Side-chain swaps in a minibinder against an Lrp/AsnC family regulator

The binder covered a patch of an Lrp/AsnC family transcriptional regulator from Paracoccaceae, where a helix and a neighbouring loop met β-strands. Aromatic and aliphatic side chains lay there beside charged ones. All structures and binding outcomes described here were computed, not measured in a laboratory.

Target sequence: MTCIFVQLRCNPGRTYEVADEIYRREIVSELYSTSGDFDLLMKVYLEENVDVGKWISDNIANIPGITRSLTTLTFRAF

Starting binder sequence, 80 residues: SNAEKKRERKIVRAKLRELISRVQAVEEQADENGEFSEEGREELESILREAAELAEKYPDNKRAIMRINFFMQFVRRPLQ

Predicted structure:
Amino acid sequence: MTCIFVQLRCNPGRTYEVADEIYRREIVSELYSTSGDFDLLMKVYLEENVDVGKWISDNIANIPGITRSLTTLTFRAF
Amino acid sequence: SNAEKKRERKIVRAKLRELISRVQAVEEQADENGEFSEEGREELESILREAAELAEKYPDNKRAIMRINFFMQFVRRPLQ
Repeated sequence: MTCIFVQLRCNPGRTYEVADEIYRREIVSELYSTSGDFDLLMKVYLEENVDVGKWISDNIANIPGITRSLTTLTFRAF
Repeated sequence: SNAEKKRERKIVRAKLRELISRVQAVEEQADENGEFSEEGREELESILREAAELAEKYPDNKRAIMRINFFMQFVRRPLQ
């Protein structure tokens, strides 16, 4: 399993709506509301052979209300 | 079972959608400084209690609990 983090910026007033859809899709291990330049932080476990860019395109990019996303790959946990 | 837990998550989602509508109604009544009346704050606290009770109904449904906890933290932001 590979762990990635995805930060999402949402249209004003749509953060809960986006979070609700993420939960409905059952694609996240953890989801947080955050301060700063982004509104949501997702923790996702993916199988080793998954194309991360395609996964984001297929599972995240089509959720209405997202204006930006930033994916952080991980390589090693300490 | 997976089917049973999926049904529970749908019930939880429906209840949380009702609760978020009530939160929005309170937020619309905030004053020009973003402050809530005593009645508004009491309603938000009641909403949070209902969410906590919902979590108690499905203690083994980890995904439902995650969704409820996210809701509660989201509601508490403006109370700080």

The binder's third helix laid F70, F71 and F74 against target Y16, while its first helix paired R9 with target E26 and R13 with target D20. Each variant was built from, and compared with, the incumbent, the best design so far.

The model suggested that L16F/R63Y greatly hindered recognition of the target. Binder L16 in the first helix had only grazed target Y16, and R63 in the third had rested against target E26. The variant could not be placed reliably, so neither new ring could be singled out.

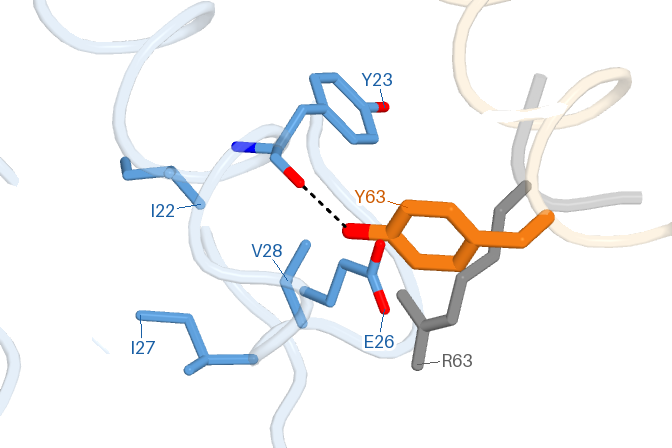
R63Y near target Y23, E26 and V28, with the old side chain gray, the new one orange and target residues blue. Only one of the repeated predictions is pictured each time, with dashes for its possible hydrogen bonds; some don't hold up in repeat predictions, and the text doesn't count them.

For predicted binding, L16I/R67M was harmful. Binder R67, in the third helix, had lain against target Y23. Methionine removed its charge, and isoleucine put a β-branch at the edge of the interface. With the pose uncertain, the contacts offered no explanation.

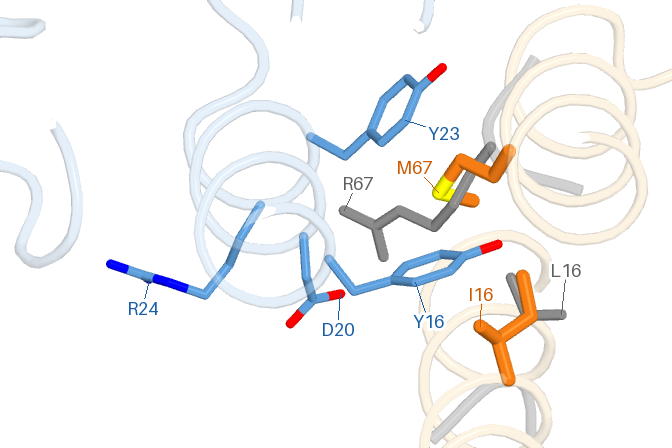
R67M and L16I near target Y16, D20 and Y23.

Predicted affinity for M66S/F71L was severely compromised. Binder M66 had packed against target Y23 and hydrogen-bonded to its backbone, while F71 had touched target Y16. No dependable pose emerged, perhaps because both replacements offered less nonpolar surface.

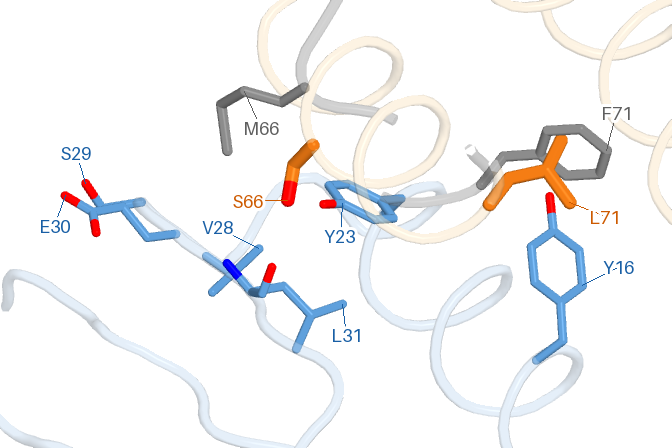
M66S and F71L, overlaid on the incumbent's pose, near target Y16, Y23 and L31.

Following R67M/R77Q, predicted binding was enhanced. Methionine kept the contact with target Y23. Farther along the third helix, Q77 hydrogen-bonded to target S33, which arginine had only brushed, and binder R17 came to rest against target D20. A neutral amide plausibly suited the serine hydroxyl, although the swaps were not tested separately. This variant became the incumbent.

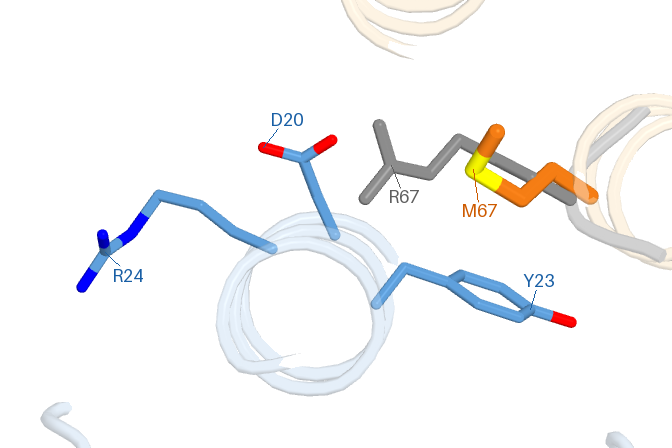
R67M near target D20, Y23 and R24.

The model suggested that L48I/M67Y greatly enhanced recognition. Position 48, in the binder's second helix, made no lasting target contact with either side chain. M67 had reached only target Y23, whereas tyrosine packed against Y16, A19, Y23 and L31 and hydrogen-bonded to Y16 and the backbone of D20. A ring with a polar tip appeared well matched to this partly nonpolar site, though a contribution from L48I could not be excluded.

The neighbours adjusted too. Binder M66 and F70 left target Y23, and R17 stopped packing on D20. Binder R9 gained packing against Y23 and E26 and a hydrogen bond to the Y23 backbone. Both swaps were carried forward into the new incumbent.

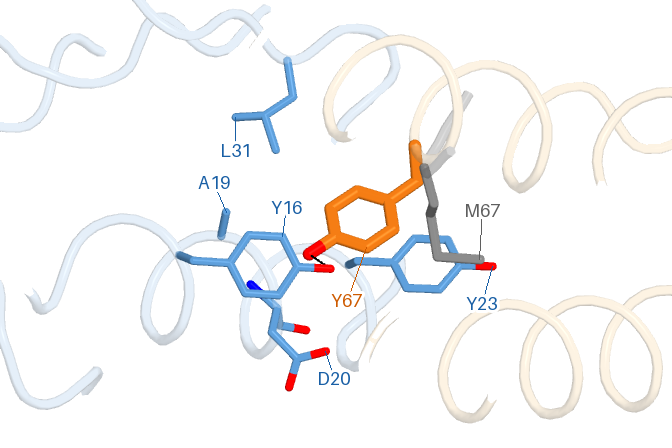
M67Y among target Y16, A19, D20, Y23 and L31.

For modelled binding, R13Q/F74W was very harmful. Binder R13 had formed a salt bridge with target D20 and lain along Y23 and R24, despite sharing the latter's charge. F74 had covered target T15 and Y16. Glutamine could not supply the ion pair and tryptophan may have been too bulky, but the pose was too uncertain to tell.

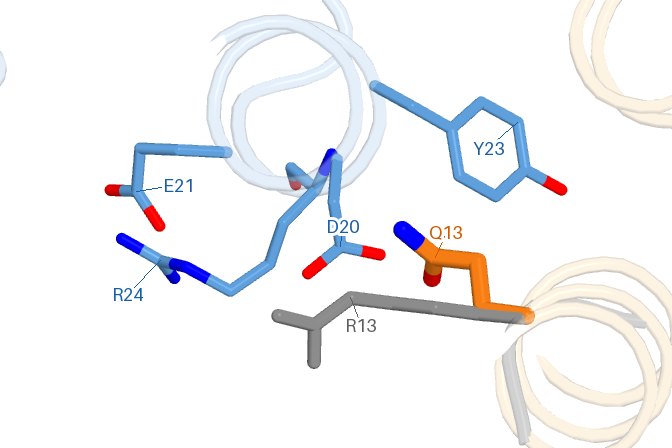
R13Q, overlaid on the incumbent's pose, near target D20, Y23 and R24.

Predicted affinity for Y67E/F70Y was badly compromised, and no trustworthy complex formed. Binder F70 had nestled among target Y16, A19, L31, Y32, S33 and L40. A hydroxyl there may have been costly to bury, while glutamate at 67 exchanged a well-packed ring for a negative charge near target D20.

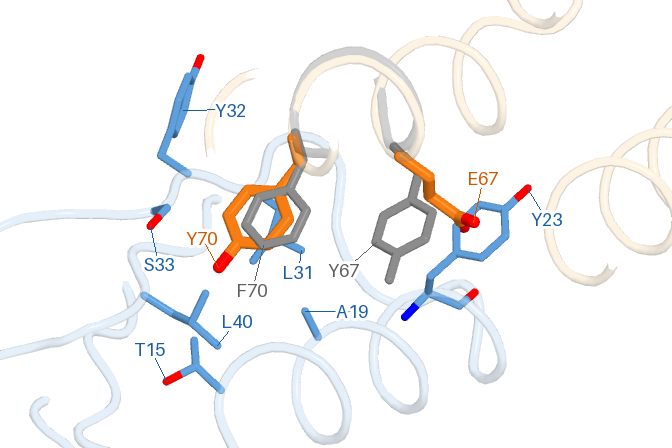
F70Y and Y67E, overlaid on the incumbent's pose, near target A19, Y23, L31 and L40.

Following K10E/Y67R, computed binding was sharply reduced. Position 10 in the binder's first helix had no persistent target contact before or after. Arginine at 67 touched only target Y23, giving up the tyrosine's hydrogen bonds and wider packing. Binder F70 returned to Y23, and R9 lost the contacts it had gained. This reversal pointed to Y67, although the charge change at 10 might also have mattered.

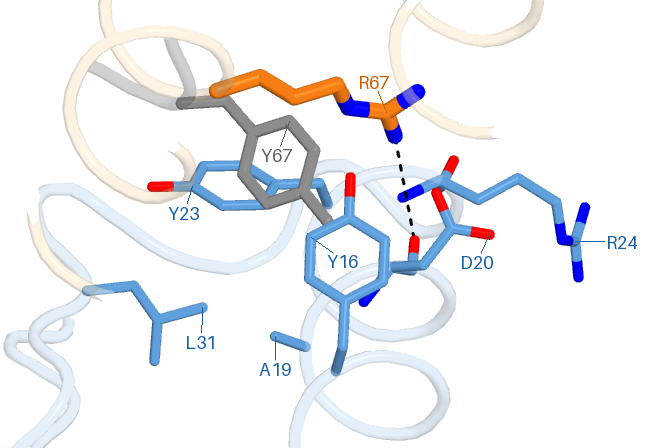
Y67R near target Y16, D20, Y23 and L31.

The model suggested that Y67H/F70L strongly hindered recognition. Histidine hydrogen-bonded to target Y16 and D20 and packed on D20 and Y23, but no longer reached A19 or L31. Leucine retained only target L31 and S33. Binder R9 and R13 lost hold of Y23, while K6 picked up target E26. Hydrogen bonds apparently could not compensate for two smaller side chains at the centre.

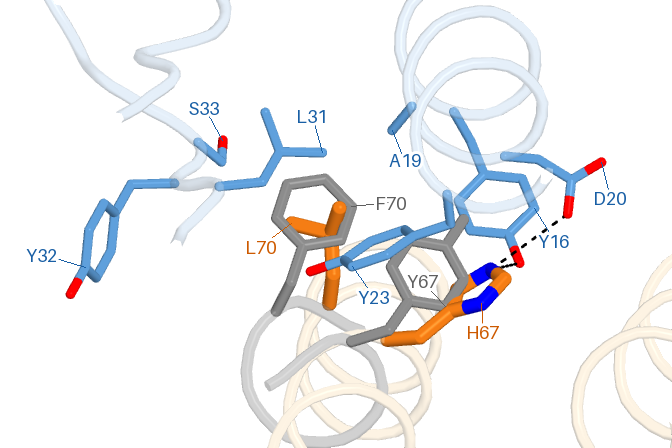
Y67H and F70L near target Y16, D20, L31 and S33.

For predicted binding, A64P/M66L was highly damaging. Binder A64 had scarcely met target Y23, and M66 in the incumbent lay against target E30 and L31. The variant found no settled position. Proline lacks a backbone amide hydrogen and may have distorted the third helix, while branched leucine may have fitted less well than flexible methionine.

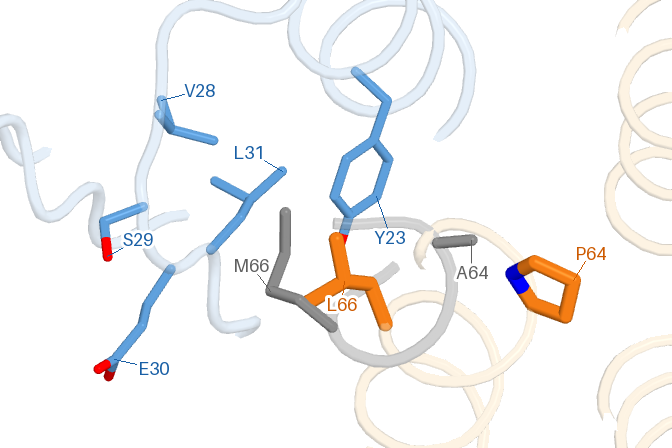
M66L and A64P near target Y23, E30 and L31.

Modelled affinity for Y67F/F70K was severely compromised, with no reliable pose. Phenylalanine kept the ring at 67 but lacked the hydroxyl, and lysine brought a charge to the largely nonpolar site around target L31 and L40. Because the swaps came together, the hydroxyl's own value remained unknown.

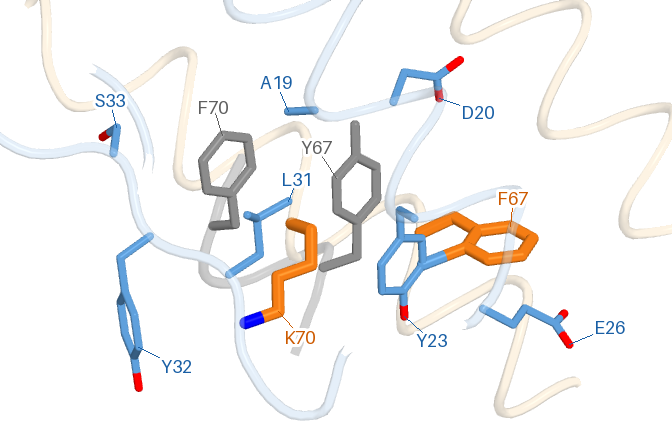
F70K and Y67F near target A19, D20, Y23 and L31.

Following L16F/F71L, predicted binding fell steeply. Both binder positions had bordered target Y16, L16 lightly and F71 more closely. The binder could not be positioned with confidence, so the contacts did not show why exchanging ring and leucine was unfavourable.

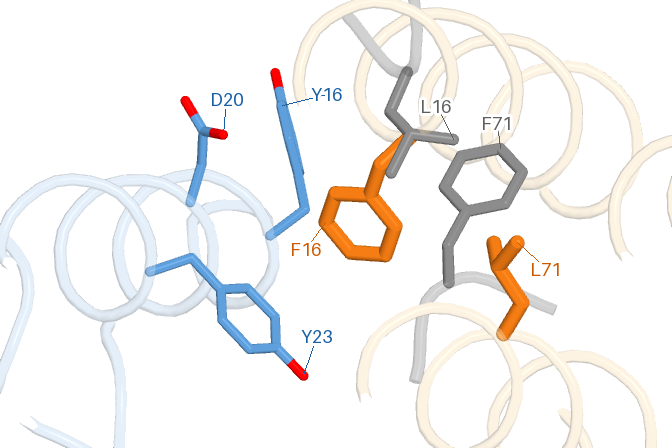
L16F and F71L near target Y16, D20 and Y23.

The model suggested that R13L/M66L markedly hindered recognition. Leucine at 13 could not form the salt bridge to target D20, and leucine at 66 altered the shape facing target E30 and L31. The pose was unresolved, and either change could have been responsible.

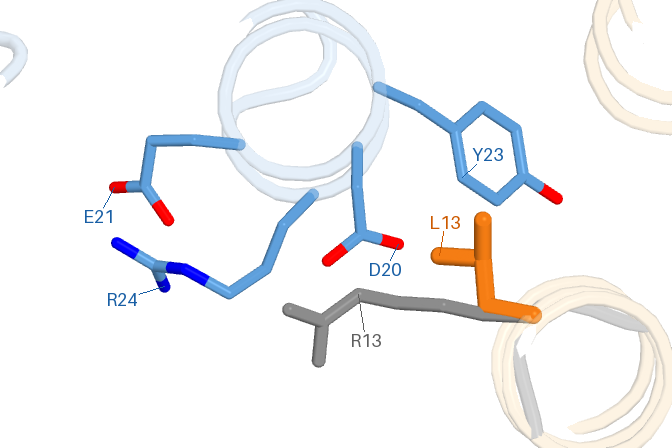
R13L, overlaid on the incumbent's pose, near target D20, Y23 and R24.

For computed binding, R17E/F74I was very harmful and left the pose in doubt. In the incumbent, binder R17 also formed a salt bridge with target D20, so glutamate probably turned attraction into repulsion. Isoleucine removed the flat ring that had covered target T15 and Y16.

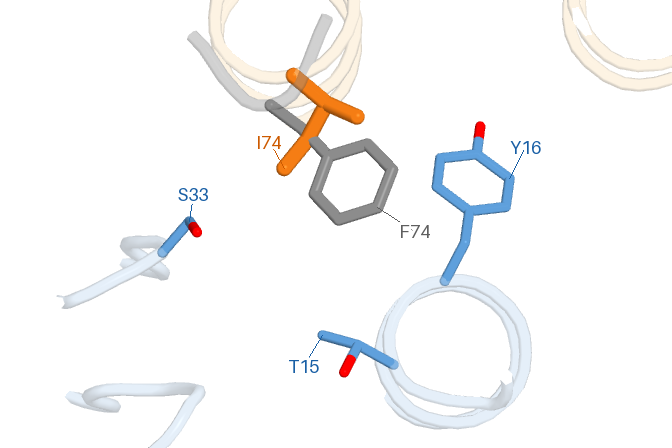
F74I near target T15, Y16 and S33.

Predicted affinity for R13E/F74M was heavily compromised, and no credible arrangement emerged. Glutamate might have complemented target R24, but it also faced D20, the arginine's former partner. Methionine at 74 preserved nonpolar character without the aromatic face against target Y16.

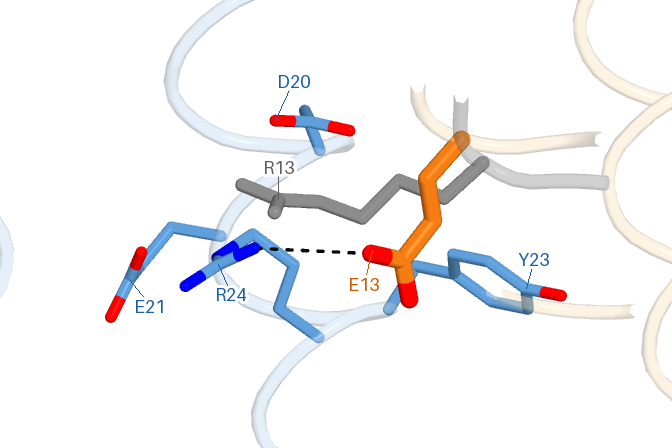
R13E near target D20, Y23 and R24.

Following R9I/R13L, modelled binding was greatly reduced. These binder arginines had paired with target E26 and D20, respectively, and both had packed against Y23. The complex became uncertain, suggesting that shorter hydrocarbons could not replace side chains combining reach with positive charge.

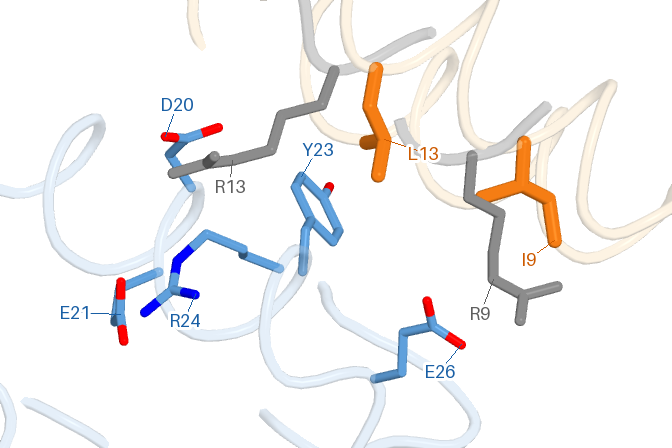
R13L and R9I near target D20, Y23 and E26.

The model suggested that L16I/F70A severely hindered recognition. I16 had no sustained target contact, and alanine at 70 touched only target L31. Binder Y67 lost its hydrogen bonds and its packing on target Y16. New contacts from binder M66, Y67 and F74 to target V28, D20 and S33, respectively, did not compensate. F70 may therefore have both filled its own site and steadied the neighbouring tyrosine.

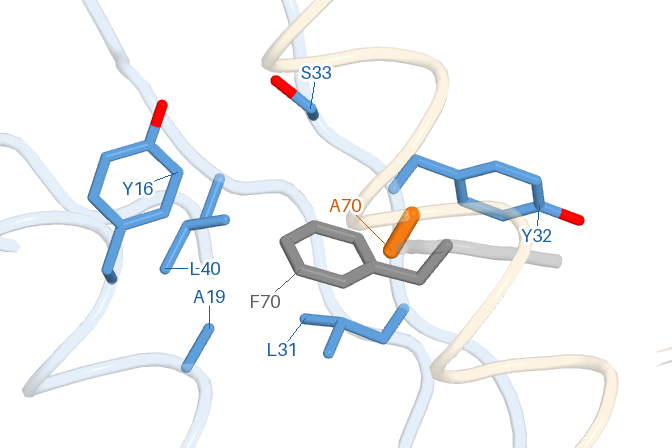
F70A among target Y16, A19, L31, Y32, S33 and L40.

The best design overall was the L48I/M67Y variant, which differed from the start by L48I/R67Y/R77Q. It had a confidently modelled interface and was predicted to bind far better than the starting binder.

Final binder sequence: SNAEKKRERKIVRAKLRELISRVQAVEEQADENGEFSEEGREELESIIREAAELAEKYPDNKRAIMYINFFMQFVRQPLQ

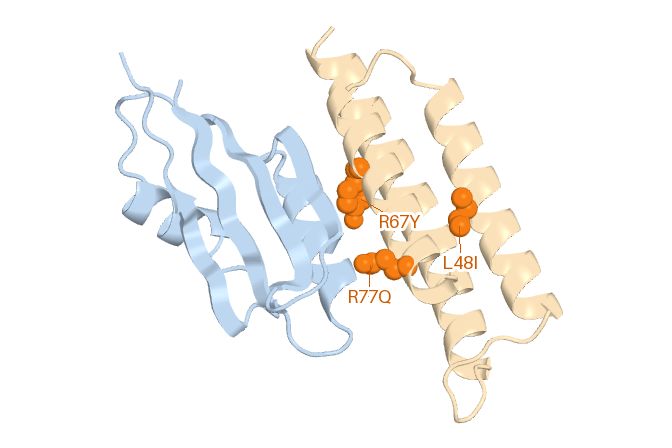
The whole final complex, with the target pale blue, the binder pale orange and side chains differing from the start as orange spheres.

On this target, the predictions favored an aromatic centre on the binder's third helix: tyrosine at 67 to pack among target Y16, A19, Y23 and L31 while hydrogen-bonding, phenylalanine at 70 to reach L31 and L40, and phenylalanines at 71 and 74 against Y16. Around it they favored methionine at 66 beside target E30 and L31, glutamine at 77 for S33, and arginines at 9, 13 and 17 for the acidic E26 and D20. They disfavored variants that shrank or charged the central rings, added a hydroxyl at 70, removed those arginines, put acids near target D20 or placed proline in the third helix. Since all swaps came in pairs, each individual preference remained an inference.